Tuning an antibody against a bacterial branching enzyme

E79, an acidic residue in a loop of the target, a bacterial 1,4-alpha-glucan branching enzyme, touched three loops of the starting antibody Fv at once.

Target sequence: MTSLSKKTKDHEEIKNWAEQRDGKPAQVANTSAKKETGILRIDFPPYDPEKLEEISWDDFFKKFDAENLVFLYQDETSEGGTSYFNKFIYEEDDE

Starting antibody: VH: QVQLVQSGAEVKKPGASVKVSCKAFGYTFTDSGIHWVRQAPGQGLEWVGWIDPKDGKTNYAQKFQGRVTMTRDTSISTAYMELSRLRSDDTAVYYCAREDQFSESLDIWGQGTMVTVSS VL: DIQMTQSPSSVSASVGDRVTIACRASESIIFFLNWYQQRPGKAPQLLIYAADELQSGVPSRFSGSGSGTDFTLTINSLQPEDFATYYCQQSVKLPQTFGGGTKLEIK

Modelled complex:
């Protein structure tokens, strides 16, 4: 169980995990300000630009680092299939 | 529209078997696991088991091991749960539910099938 | 198996009240905690997944919090349609298990 989920702040680890699943860096639509990225997500097919807007990995990781986030993710489900589960948590809430 | 539609209510005697069907609409049936959950009258939710429609792999709660069989027919997008050697305490509403692969939650539920076991 | 304990088993409240419902897992389930609402005579419906993520179409008065073993569902400003039974459920491990439920009744 505990070996099934991982935490990371490593940008390449996050990018590789997402891209292996056809994931793209994104933000929740209508949450960005001028020059500031909104709420971060990984967007998986089928993409819906009304809900999630694609951003660059550069903008994604700039926001990720600025918010002091940790990426919680899982490689495989308890049933043994590919997992798409991921969550952004604030490092000070990481317990 | 994504939907699970179950077979109708059943009345059975102790010792019999029941087979409940769950037909999927509006999504690719083999992309998501199907869970079976039951609820006795006035009681909470109890997990019965799960089937992966892609390959037919199953996992059953220990109390049902040896009495439950879950199957599916991918050509008609339908999952089945068969429960044998019925007892009166098997009286419950039996739900099928789809596990969403992204949230790992049961996001779509069938309407439920009442199975009544009485002598 | 992971045991899920909900409290309280029932609560009486009025429209407009704020209600909290607790769920405790017997071992860490990290964030793999889902909340369901069941209205009388109806199938359960997903409200919250991954501890605090609101399912599409669920009103923003619902929120979830917690991680590890202790989780909370909060309903801000209760509405008449919120009087139902609420279940937590872990999805980290098979067999998946549910809490015993919390019945929310109109005062």
């Amino acid at each position: 169980m505990t070996s099934l989920s991982k935490k990371t702040k490593d940008h390449e680890e996050i990018k590789n995990w997402a891209e292996q699943r056809d994931g793209k860096p994104a933000q929740v639509a209508n949450t960005s300000a001028k020059k500031e990225t909104g709420i971060l997500r990984i967007d998986f097919p089928p993409y819906d630009p009304e809900k999630l807007e694609e951003i660059s990995w550069d903008d994604f990781f700039k926001k990720f680092d600025a918010e002091n986030l940790v990426f919680l993710y899982q490689d495989e489900t308890s049933e043994g299939g590919t997992s798409y589960f991921n969550k952004f948590i604030y490092e000070e809430d990481d317990e | 529209q994504v939907q699970l539609v179950q077979s109708g209510a059943e009345v059975k005697k102790p010792g019999a078997s029941v087979k409940v069907s769950c037909k999927a609409f509006g999504y690719t049936f083999t992309d998501s696991g199907i869970h079976w959950v039951r609820q006795a009258p006035g009681q909470g939710l109890e997990w019965v088991g799960w089937i992966d429609p892609k390959d037919g792999k199953t996992n059953y709660a220990q109390k049902f091991q040896g009495r439950v069989t879950m199957t599916r027919d991918t050509s008609i997008s339908t999952a089945y749960m068969e429960l044998s050697r019925l007892r009166s305490d098997d009286t419950a509403v039996y739900y099928c539910a789809r596990e969403d692969q992204f949230s790992e939650s049961l996001d779509i539920w069938g309407q439920g099938t009442m199975v009544t076991v009485s002598s | 198996d992971i045991q899920m304990t909900q409290s309280p088993s029932s609560v009486s409240a009025s429209v407009g009240d704020r209600v909290t419902i607790a769920c405790r897992a017997s071992e860490s389930i990290i964030f793999f905690l889902n909340w369901y609402q069941q209205r009388p005579g109806k199938a359960p419906q997903l409200l919250i997944y991954a501890a605090d993520e609101l399912q599409s179409g669920v009103p923003s008065r619902f929120s979830g919090s917690g991680s590890g073993t202790d989780f909370t569902l909060t309903i801000n400003s209760l509405q008449p349609e919120d009087f139902a039974t609420y279940y937590c459920q872990q999805s980290v491990k098979l067999p998946q298990t549910f809490g015993g439920g919390t019945k929310l009744e109109i005062k």

Antibody residues carry VH or VL and are numbered sequentially along each chain; unprefixed residues are the target's. At the start, VH W50, VH E99 and VL L94 surrounded E79, while CDR-H3 also met F44 and Y84 and the light chain covered F85 and K87. All structures and binding effects here were computed, with none measured at the bench.

1. VL A50L, in CDR-L2, lowered predicted affinity. The alanine had rested against F85, with its backbone hydrogen bonded to K87. The leucine variant could not be placed reliably, but a larger side chain probably lacked room at such a close approach.

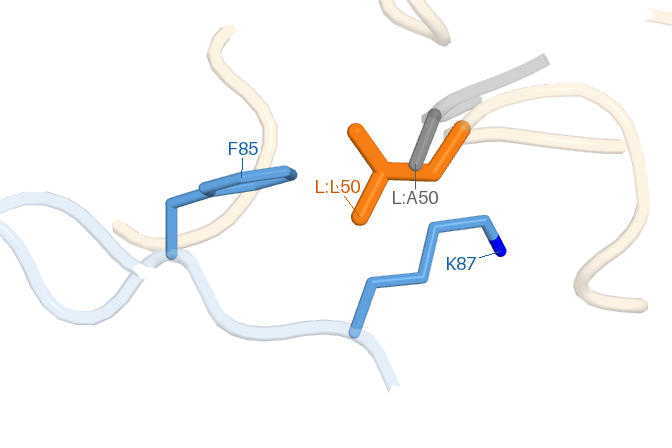
VL A50L beside F85 and K87, with the old side chain gray, the new one orange and target residues blue. Here and below, any dashes link polar atoms that lie close in one sampled model; the text follows the consensus of the predictions, so the two can differ.

2. VH E99N with VH E104W, both in CDR-H3, also gave lower predicted affinity than the start. VH E99 had been near the like charge of E79, and VH E104 had hydrogen bonded to S83. No dependable structure emerged. Trading that bond for a bulky ring may have outweighed any relief of repulsion, though the changes were not separated.

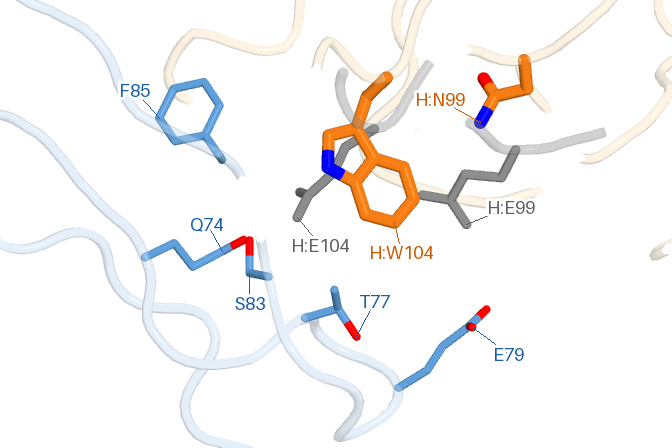
VH E104W and VH E99N with Q74, T77, E79, S83 and F85.

3. VH F102I in CDR-H3 and VL F32Y in CDR-L1 together left predicted affinity about the same. VH F102 had lain against F44 and Y84, and VL F32 against Q74 and F85. The new arrangement was too uncertain to explain the result, and the start remained the running best.

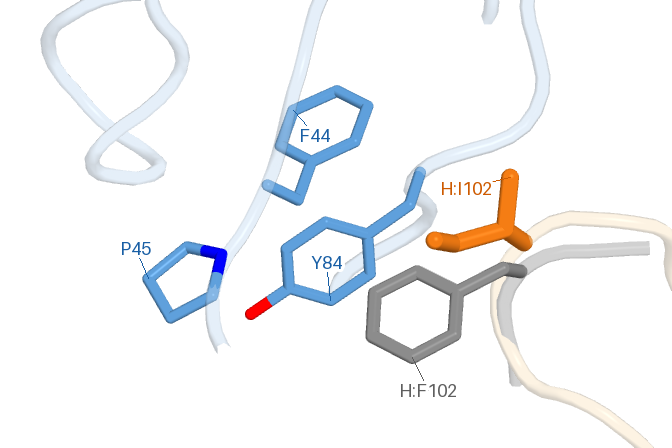
VH F102I near F44, P45 and Y84.

4. VH E99F made predicted affinity far higher and became the running best. A carboxylate close to E79 gave way to a neutral ring touching T77 and E79. VH H35 gained a hydrogen bond to E79, and VH Q101 one to the T82 backbone. Replacing repulsion with packing probably outweighed two losses, the VL E53 salt bridge to R41 and the VL A50 contact with F85.

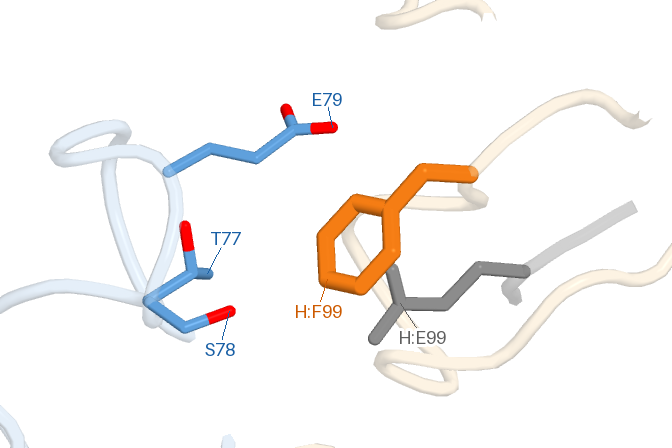
VH E99F beside T77, S78 and E79.

5. With VH F99M, predicted affinity was lower. Methionine still reached E79 but missed T77, and VH Q101 let go of T82, although VL A50 regained F85. Since methionine is also neutral, the ring seemed to contribute something beyond removing a charge.

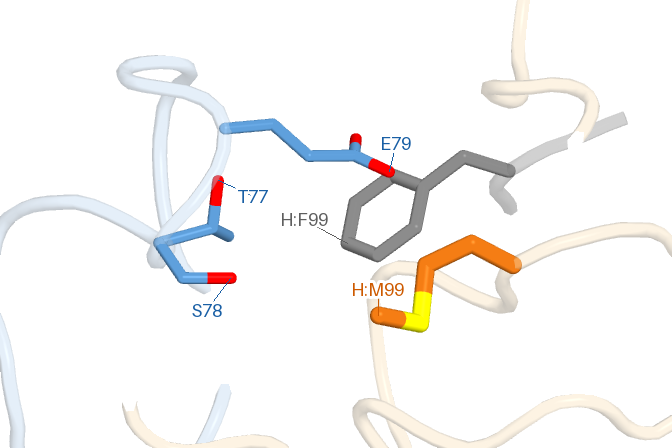
VH F99M beside T77, S78 and E79.

6. VL F31Y, in CDR-L1, made little difference to predicted affinity and was not kept. Both rings lay against L72, F85 and K87, and the added hydroxyl showed no new hydrogen bond to the target.

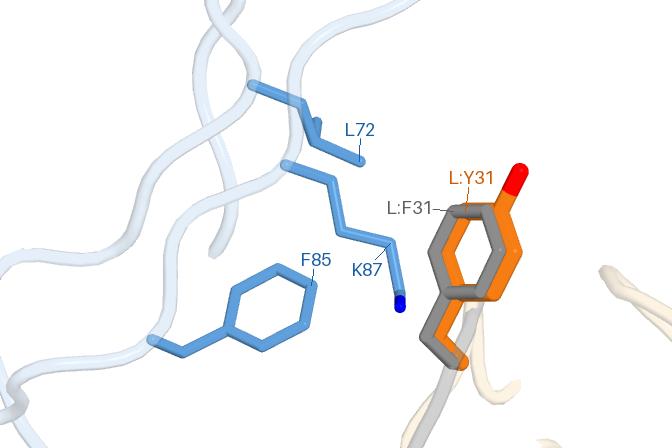
VL F31Y with L72, F85 and K87.

7. Pairing VH F99N with VL F32L lowered predicted affinity. Asparagine hydrogen bonded to E79 but lost T77, while leucine held F85 but lost Q74. Hydrogen bonds from VH Q101 to T82 and VH E104 to Q74 also disappeared. New light-chain contacts with S5 and S78 apparently did not make up for two missing rings, though neither change can be blamed alone.

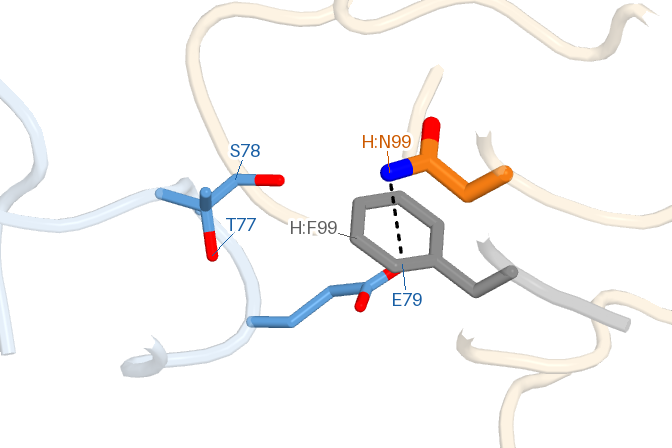
VH F99N beside T77, S78 and E79.

8. Predicted affinity held roughly steady with VL F31Q, which was not carried forward. Glutamine kept the contacts with F85 and K87 and gave up L72, suggesting that an aromatic ring was not essential here.

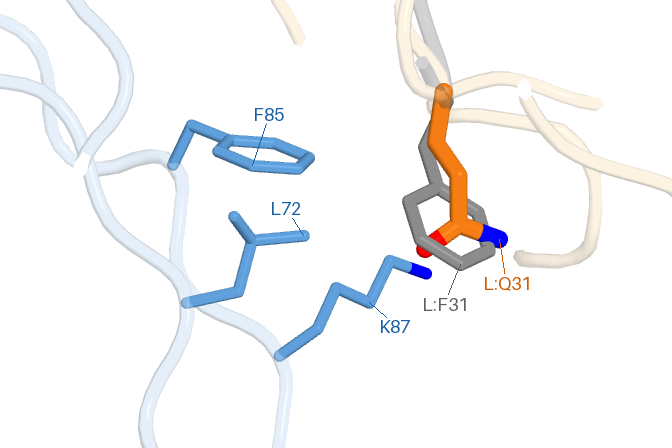
VL F31Q with L72, F85 and K87.

9. VH F102A plus VL L94V, the latter in CDR-L3, gave far lower predicted affinity. In the running best, VH F102 leaned on Y84 and VL L94 on S78. Both side chains shrank, so lost packing is a plausible cause, but there was no trustworthy structure and no way to divide the cost.

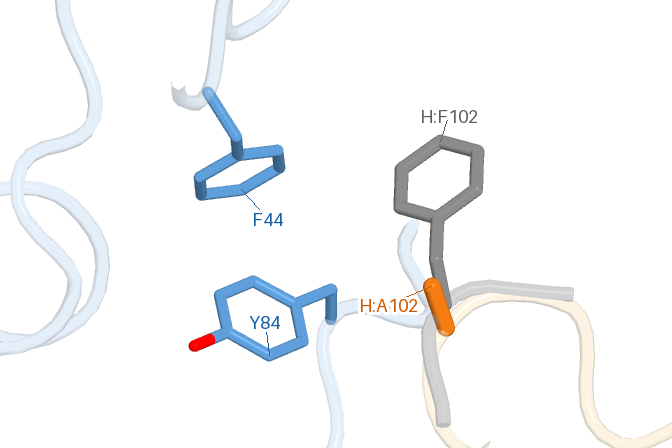
VH F102A near F44 and Y84.

10. VH F99W sent predicted affinity far lower. Phenylalanine had fitted against T77 and E79, whereas the tryptophan's position was unresolved. Its double ring may have been too large for the space beside this loop.

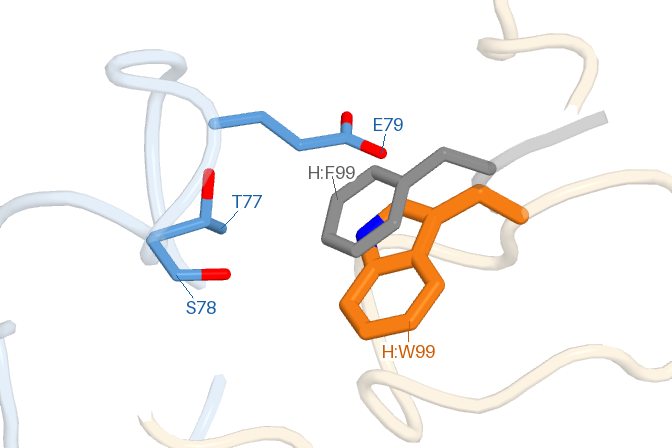
VH F99W beside T77, S78 and E79.

11. After VL L94I, predicted affinity was essentially unchanged. Isoleucine only grazed S78, where leucine had made fuller contact, while VH K57 gained a hydrogen bond to the E79 backbone. The effects may have cancelled, and leucine stayed.

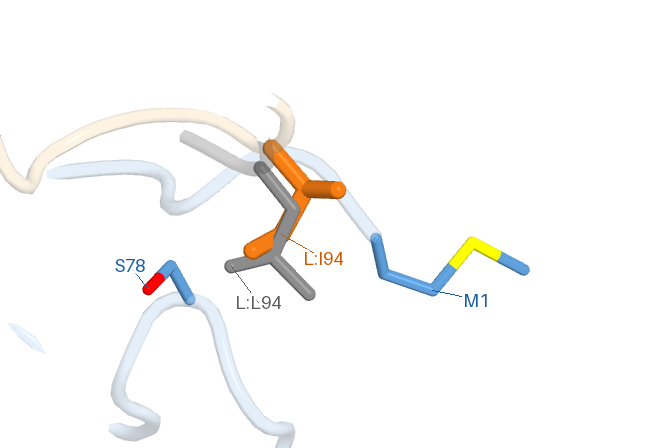
VL L94I with M1 and S78.

12. VH W50R, in CDR-H2, produced a similar predicted affinity to the running best. Arginine lay against E79 as tryptophan had, and added a salt bridge. Charged groups must shed water to pair, which may explain why the bridge brought no clear gain. Tryptophan was retained.

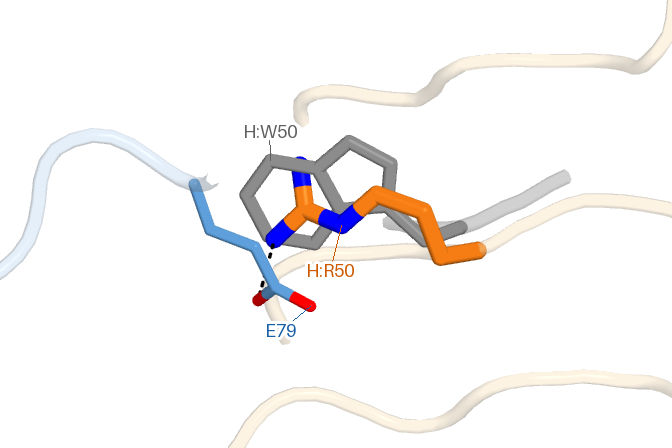
VH W50R beside E79.

13. Combining VH W50R with VH E104Y left predicted affinity far lower. Arginine again paired with E79. Tyrosine touched Q74, T77 and F85 and bonded to the S78 backbone, but the glutamate's hydrogen bonds to Q74 and S83 were gone. VH F99 also lost its packing against T77, as did VH Q101 against T82 and Y84. Because arginine alone had been neutral, the tyrosine was the likely cause, perhaps by crowding the rest of CDR-H3.

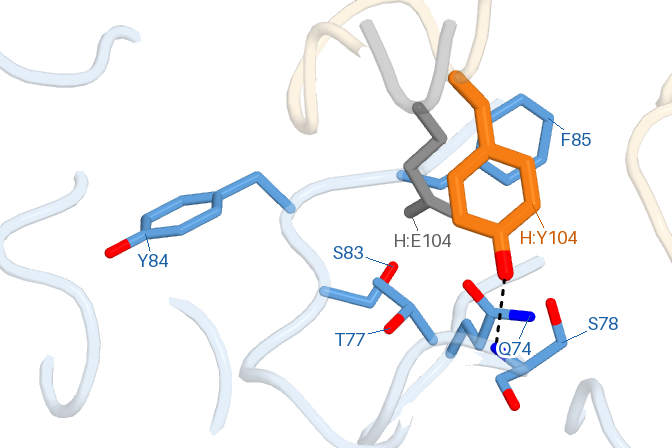
VH E104Y among Q74, T77, S78, S83, Y84 and F85.

14. VL I30E, in CDR-L1, gave higher predicted affinity and joined VH F99 in the running best. Isoleucine had touched L72. Glutamate instead engaged the target's N-terminal stretch, hydrogen bonding to S3, S5 and the backbone of L4 and S5. It also packed against L4, as did VL F32 and VL V92. VL A50 regained F85, while VH E104 lost its bond to Q74. Serine hydroxyls and backbone amides are good donors for a carboxylate, which probably accounted for the gain.

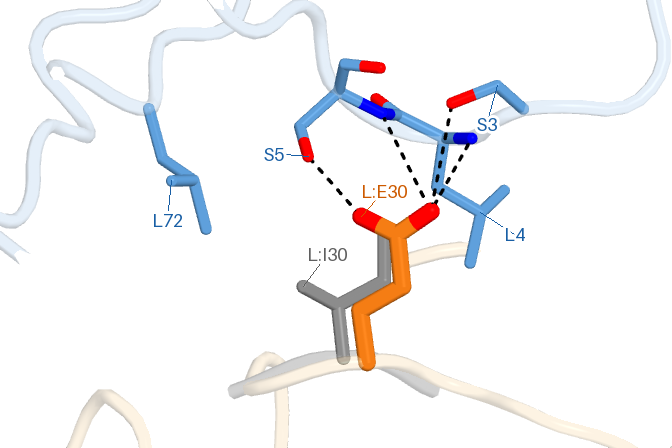
VL I30E with S3, L4, S5 and L72.

15. VH Q101A in CDR-H3, together with VL F31Y, raised predicted affinity, and both were kept. Glutamine had bonded to the T82 backbone and touched Y84; alanine formed a backbone-to-backbone hydrogen bond with Y84. The tyrosine kept L72 and K87 and exchanged F85 for I89, while VH E104 picked up F85. The neutral result in round 6 points toward the alanine, but that test preceded VL E30, so the credit remains uncertain.

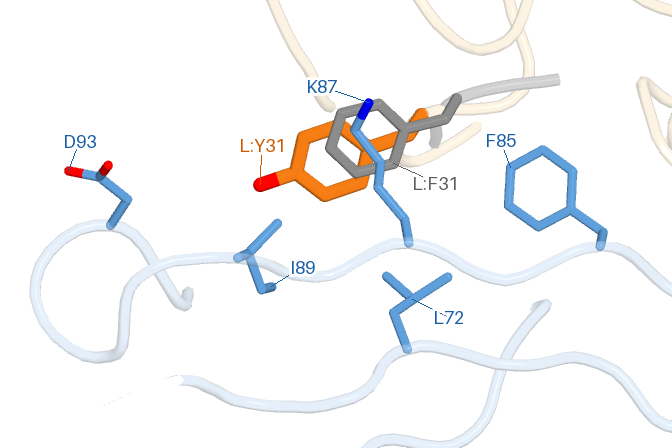
VL F31Y with L72, F85, K87, I89 and D93.

16. Predicted affinity fell with VH A101L. Leucine made side-chain contact with Y84, but the bond between the backbones was lost. A small residue probably let the two main chains approach, and alanine stayed.

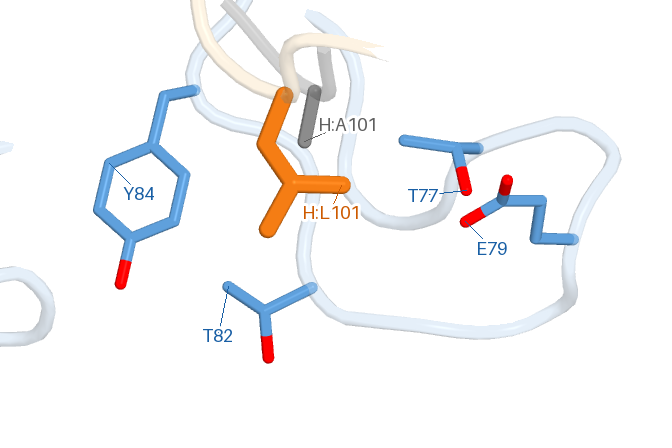
VH A101L near T77, E79, T82 and Y84.

The best design overall came from round 15. It carried VH E99F, VH Q101A, VL I30E and VL F31Y, with a confidently modelled interface and far higher predicted affinity than the start.

Final antibody: VH: QVQLVQSGAEVKKPGASVKVSCKAFGYTFTDSGIHWVRQAPGQGLEWVGWIDPKDGKTNYAQKFQGRVTMTRDTSISTAYMELSRLRSDDTAVYYCARFDAFSESLDIWGQGTMVTVSS VL: DIQMTQSPSSVSASVGDRVTIACRASESIEYFLNWYQQRPGKAPQLLIYAADELQSGVPSRFSGSGSGTDFTLTINSLQPEDFATYYCQQSVKLPQTFGGGTKLEIK

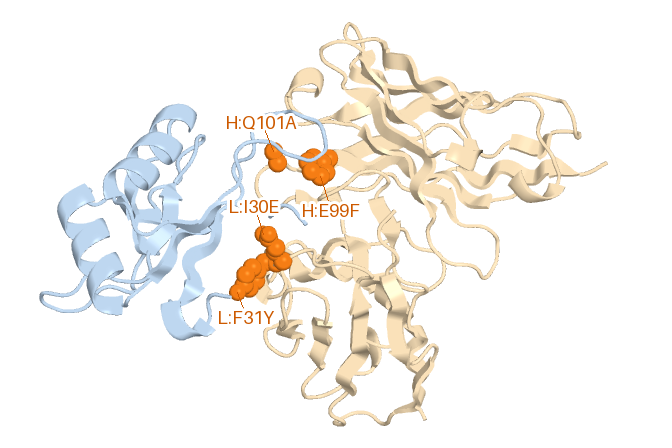
The final complex, with the target pale blue, the antibody pale orange and side chains that differ from the start as orange spheres.

Around E79, the predictions favored phenylalanine at VH 99, supported by VH H35 and VH W50; glutamate, methionine and tryptophan all did worse there. Along S83 to F85, they favored a small residue at VH 101 and the hydrogen-bonding glutamate at VH 104, with VH F102 covering F44 and Y84. On the light chain, they favored glutamate at VL 30 for the N-terminal donors and alanine at VL 50. VL F32 supplied packing, and VL D52 and VL E53 paired with K87, although those two acids were never varied.

VL 31 tolerated phenylalanine, tyrosine or glutamine, VH 50 accepted arginine, and VL 94 accepted isoleucine. The predictions argued against an acid facing E79, extra bulk at VL 50 or VH 101, and, on the evidence of paired changes, large rings at VH 104 or trimming VH 102 and VL 94 together.